Redesigning a nanobody against a Psychrobacter tetratricopeptide repeat protein

The target sequence: MTLLITSLIRKTTLFLAAATLSVSAMASDFNQVQREANQGNAIAQAMFGVMYDLSKGVPQDYTKAAVWYEKAANQGLAKSQYNLGVMYANGEGVRQNTATAKEWFGKACDNGNQGGCDTYRKLNQR

The starting nanobody, or binder: QVQLVESGGGLVQAGGSLRLSCAASGSSVSVNNMGWYRQAPGKQRELVAAITKYGDILYADSVKGRFTLSRDNAKNTVYLQMNSLKPEDTAVYYCNVESGRRYWGQGTQVTVSS

The site spans helical target residues, including V50, D53, L54, Y62, K79 and N83, and loop residues such as S55, K56, Q60 and E92. The binder meets it mainly through CDR2, with help from CDR1, CDR3 and the framework. Numbering runs sequentially along each chain and follows no antibody scheme.

All structures and outcomes here come from a prediction model, and real binding may differ. Each round makes replacements in the working design, the best binder so far, and is compared with it.

1. What does D56->G + E98->D do, in CDR2 and CDR3? Predicted affinity decreases sharply, and both replacements are dropped. Binder D56 packs against target V50, forms a salt bridge with K79 and hydrogen-bonds to N83, while binder E98 hydrogen-bonds to target Q60 and Y62. The variant has no reliable placement on the target. Glycine lacks the side chain for aspartate's contacts, but this round cannot separate the two replacements.

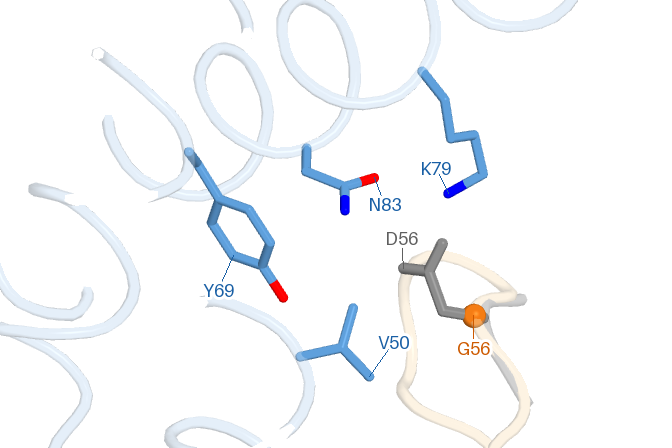
D56->G on the earlier design's pose, with the old side chain gray, the new residue orange, and target V50, Y69, K79 and N83 blue. Throughout, dashed lines are the polar contacts of just the one model drawn; the text goes by what most predictions agree on, which may be fewer bonds.

2. How does D56->S + Y59->Q fare in CDR2? It brings a large decrease in predicted affinity and is set aside. The model cannot settle on a complex. Serine can hydrogen-bond but has no charge to pair with target K79, a plausible cause. Binder Y59 bonds to target K56 through its backbone, which glutamine also has, though its replacement may still contribute.

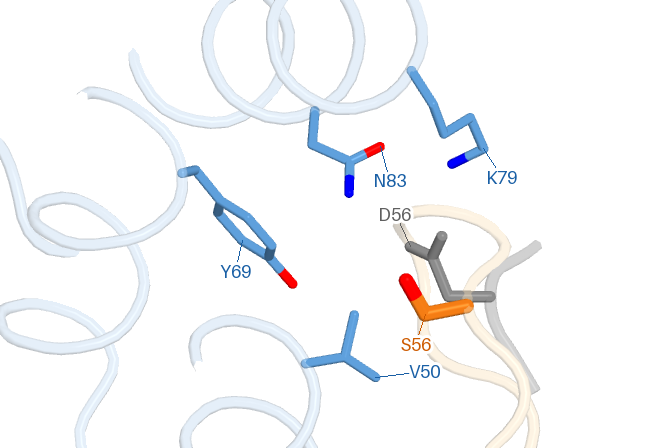
D56->S on the earlier pose, near target V50, Y69, K79 and N83.

3. What follows from V31->S + M34->A in CDR1? Predicted affinity increases, and both enter the working design. Neither position touches the target steadily, before or after. Elsewhere, binder Y37 gains a hydrogen bond to the backbone of target L54, and binder L58 loses its contact with target M47. The smaller side chains may let the binder settle differently, but neither can be credited alone.

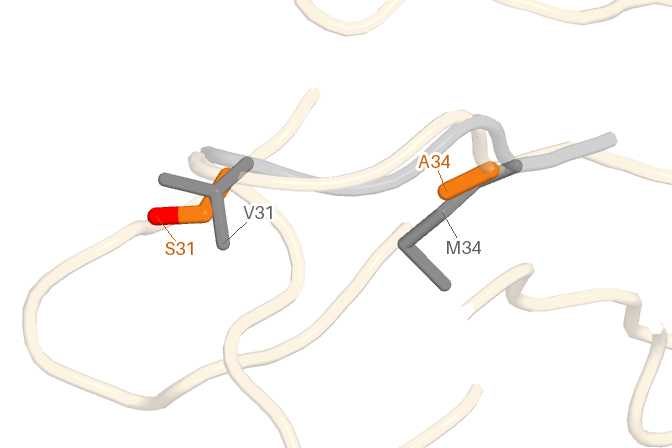
V31->S + M34->A, with no target residue close enough to draw.

4. What happens with D56->Y in CDR2? Predicted affinity decreases steeply, so aspartate stays. No dependable complex emerges, and this time position 56 alone is responsible. Tyrosine is bulky and neutral where aspartate fits against target V50, K79 and N83. Glycine, serine and tyrosine differ greatly in size, yet all lack the negative charge, suggesting that the salt bridge to K79 matters.

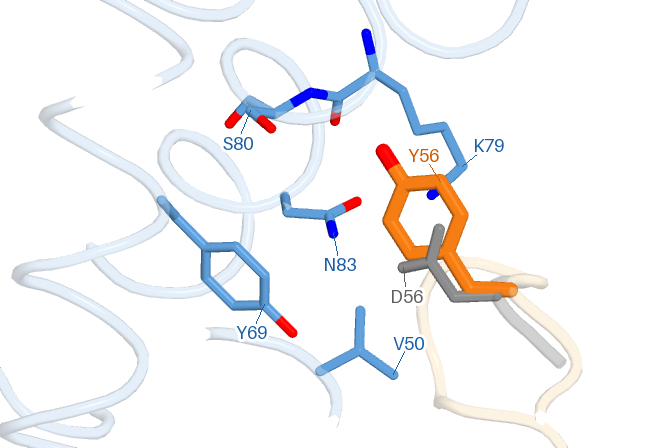
D56->Y on the earlier pose, among target V50, Y69, K79, S80 and N83.

5. What does E98->D do by itself in CDR3? Predicted affinity is essentially unchanged, and the working design keeps glutamate. The shorter acid still hydrogen-bonds to target Q60 and Y62, and binder L58 regains contact with target M47. Either carboxylate apparently serves here, which points to D56->G as the likelier cause in round 1.

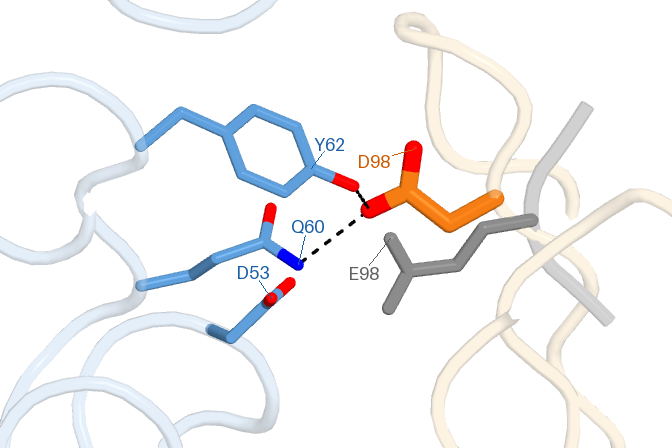
E98->D beside target D53, Q60 and Y62.

6. What is the effect of A50->L in CDR2? A large decrease in predicted affinity rules it out. Binder A50 rests against target L54, whereas the leucine variant finds no trustworthy pose. Two leucines suit each other chemically, so the likely problem is space: alanine's methyl group may be all that fits.

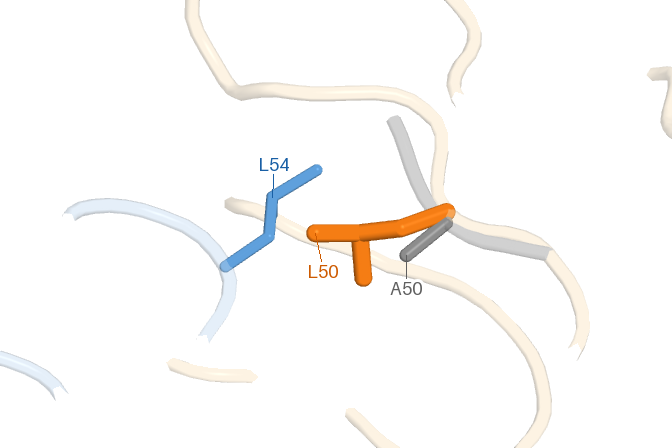
A50->L on the earlier pose, next to target L54.

7. How does R102->Y play out in CDR3? Predicted affinity decreases greatly, and arginine remains. Binder R102 only grazes target L54, S55 and Q60, yet with tyrosine the model loses any clear binding arrangement. Such light contacts do not explain the size of the effect, though a rigid ring may fit this edge less well than a flexible, charged chain.

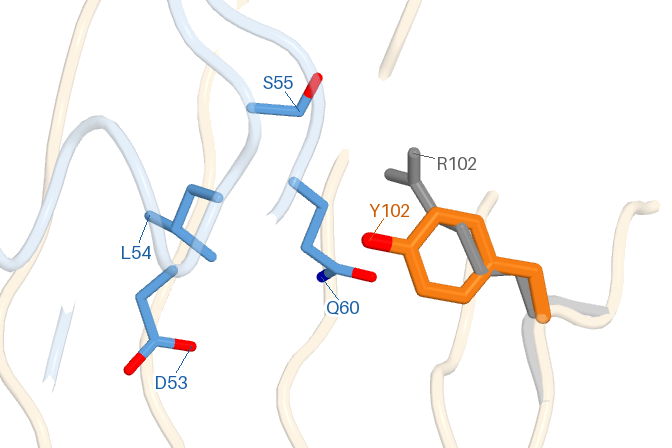
R102->Y on the earlier pose, near target D53, L54, S55 and Q60.

8. What comes of S99->R in CDR3? Predicted affinity increases, and the replacement is carried forward. Neither serine nor arginine makes a lasting target contact, but nearby binder R102 gains a hydrogen bond to target S55. The benefit seems indirect, perhaps through the way the loop presents R102.

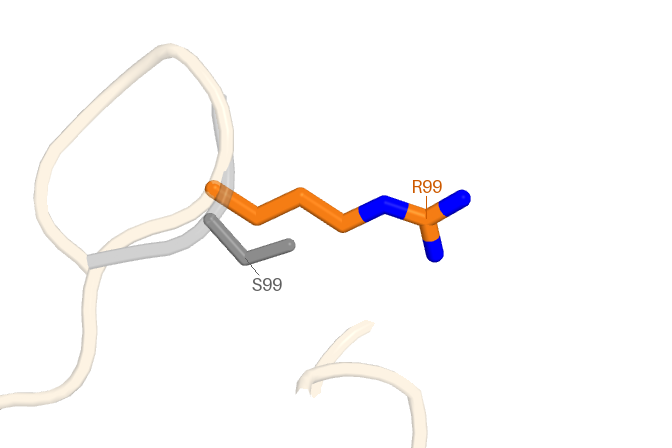
S99->R, with no target residue within drawing range.

9. What about A34->M + R101->G, in CDR1 and CDR3? The pair strongly decreases predicted affinity and is discarded. Neither A34 nor R101 of the binder holds a steady target contact, so contacts do not explain why the pose becomes uncertain. Methionine was compatible with a pose in the starting design, which casts suspicion on glycine loosening CDR3, but that replacement is not tested alone.

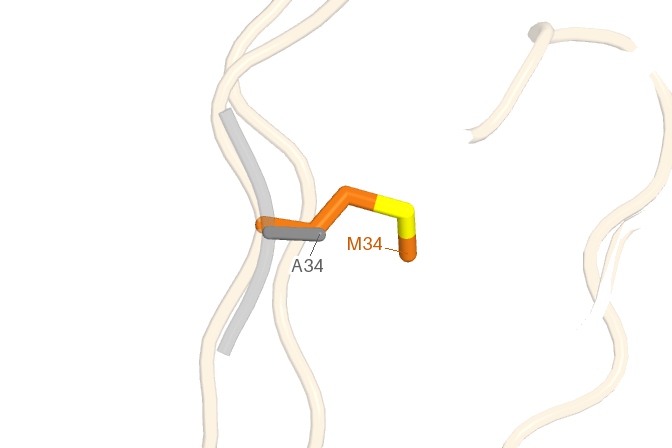
A34->M, with no target residue near enough to show.

10. What does Y54->M do in CDR2? Predicted affinity increases, and methionine joins the working design. Binder Y54 packs against target Y69, Y82, N83, V86 and M87, with a backbone hydrogen bond to K79. Methionine keeps all of these except the M87 contact. With no new partner to explain the gain, a reasonable inference is that a flexible, nonpolar chain fits this largely hydrophobic patch more comfortably than a rigid ring.

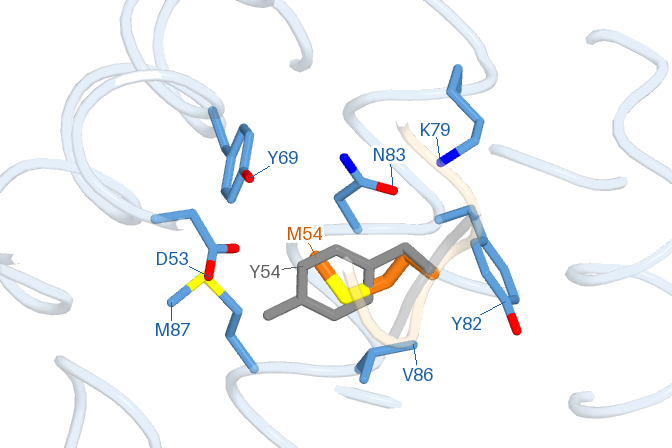
Y54->M among target Y69, K79, Y82, N83, V86 and M87.

11. How does A50->F fare in CDR2? Predicted affinity decreases heavily, and alanine is retained. Where binder A50 sits against target L54, the phenylalanine variant yields no convincing complex. As with leucine, extra hydrophobic bulk probably crowds a close fit.

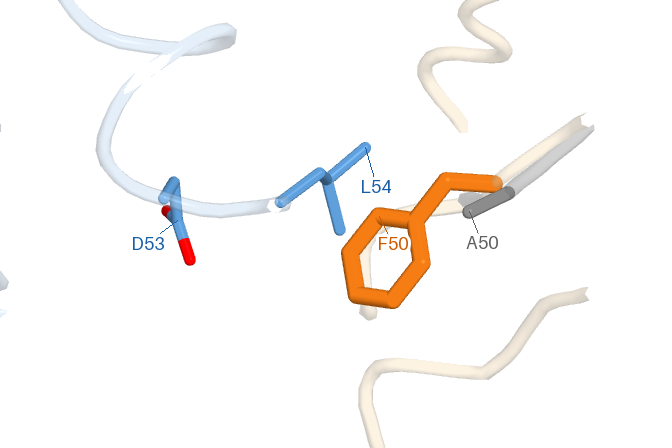
A50->F on the earlier pose, by target D53 and L54.

12. What results from A50->R + L58->T in CDR2? There is a large decrease in predicted affinity, and neither is kept. The model cannot place this variant reliably. Arginine again puts a large side chain against target L54, while threonine offers less nonpolar surface where binder L58 lies across target V50, M51, L54 and K56. Crowding at position 50 could suffice, so threonine's share is unknown.

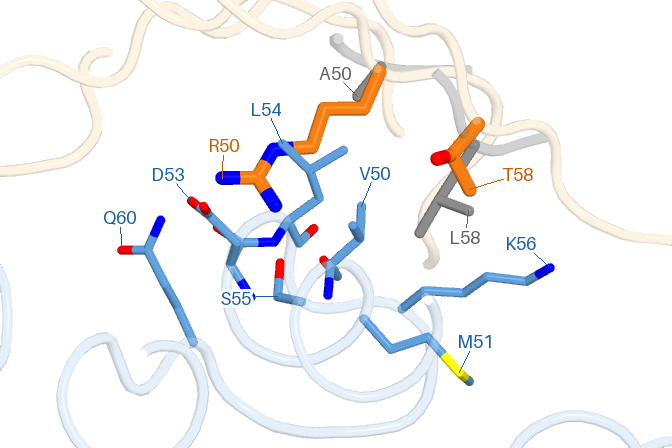
A50->R + L58->T on the earlier pose, with target V50, M51, L54 and K56.

13. What happens with E98->L in CDR3? Predicted affinity decreases by a wide margin, so glutamate stays. Leucine packs against target Y62 but cannot make glutamate's hydrogen bonds to Q60 and Y62. Binder R102 also loses its bond to target S55, and binder L47 its contact with target L54. Since aspartate is tolerated, hydrogen bonding appears to matter more here than exact length.

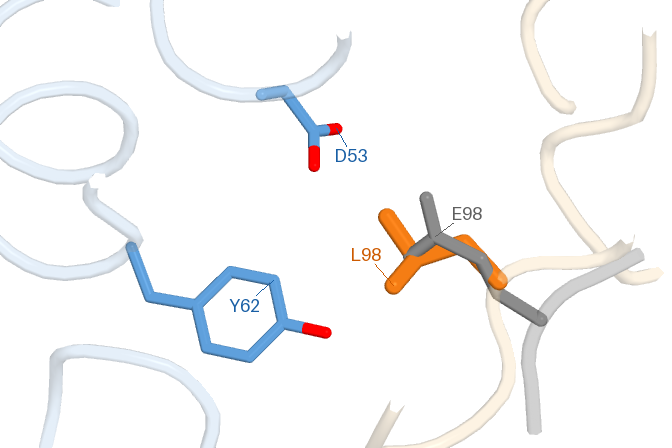
E98->L near target D53 and Y62, with the old binder laid onto the new pose.

14. What is the effect of T52->P in CDR2? Predicted affinity decreases drastically, and the replacement is dropped. Binder T52 lies against target D53 and L54; with proline, no well-defined pose remains. Proline restricts the backbone and removes its amide hydrogen, which may distort the loop carrying binder M54 and D56.

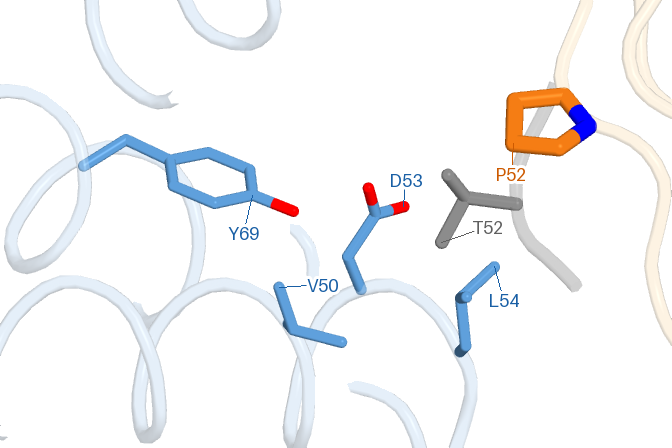
T52->P near target V50, D53, L54 and Y69.

15. How does L58->I + Y59->D turn out in CDR2? Predicted affinity decreases, and the working design stands. Isoleucine touches the same target residues as leucine, V50, M51, L54 and K56, and aspartate preserves the backbone hydrogen bond to K56. However, binder L47 loses contact with target L54. Altered branching or the missing ring may shift the local packing, but the two effects cannot be separated.

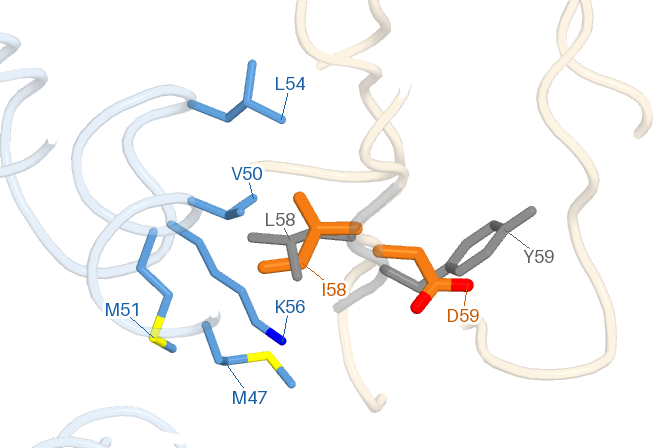
L58->I + Y59->D beside target M47, V50, M51, L54 and K56.

16. What does L58->F + E98->I do, in CDR2 and CDR3? It decreases predicted affinity severely and is not adopted. The complex becomes uncertain. Isoleucine cannot supply the hydrogen bonds to target Q60 and Y62, echoing round 13. Phenylalanine might also crowd target V50, M51, L54 and K56, but this pairing cannot establish that.

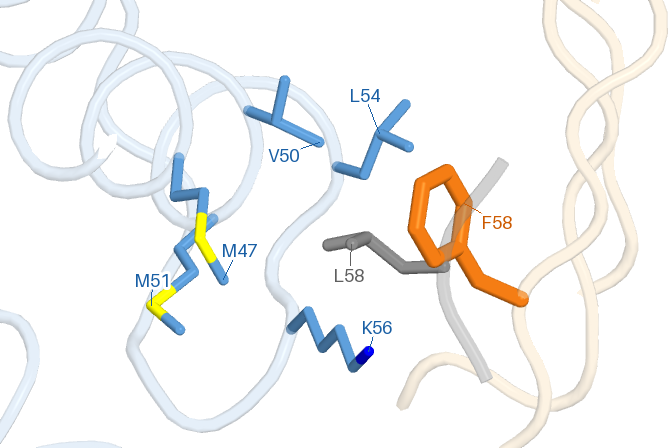
L58->F with target M47, V50, M51, L54 and K56.

17. What comes of I51->T in CDR2? Predicted affinity holds about level, and isoleucine is kept. Both side chains merely brush target L54, so this position probably contributes little directly, even though its neighbours are sensitive.

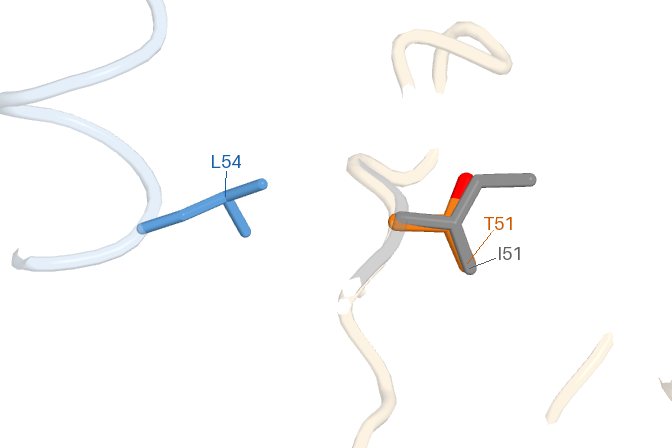
I51->T near target L54.

The best design overall carries V31->S + M34->A + Y54->M + S99->R. Its predicted affinity is far higher than that of the starting nanobody, and its interface is modelled with confidence.

The final sequence: QVQLVESGGGLVQAGGSLRLSCAASGSSVSSNNAGWYRQAPGKQRELVAAITKMGDILYADSVKGRFTLSRDNAKNTVYLQMNSLKPEDTAVYYCNVERGRRYWGQGTQVTVSS

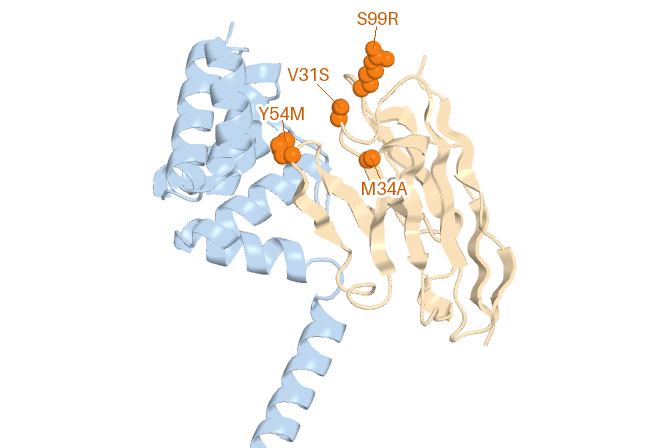
The final complex, with the target pale blue, the binder pale orange, and side chains that differ from the start as orange spheres.

The predictions favor a binder that closely surrounds target L54, using N33, Y37, L47, A50, T52 and L58. Position 50 appears to need a small side chain, and position 52 does much better with threonine than proline. Leucine remains the supported choice at 58, although its alternatives appear only in pairs. At binder position 54, flexible methionine is preferred to tyrosine against target Y69, Y82, N83 and V86.

Around this packing, the predictions favor matched polar groups: binder D56 for target K79 and N83, either acid at 98 for Q60 and Y62, and R102 for S55. Salt bridges from binder K53 to target E92 and from binder D61 to target K56 are present at both start and finish, but are untested. Away from direct contact, the S31 and A34 pair and R99 seem to help indirectly. The changes to avoid, by these predictions, are bulk at 50, proline at 52, loss of the acid at 56, a nonpolar side chain at 98 and tyrosine at 102.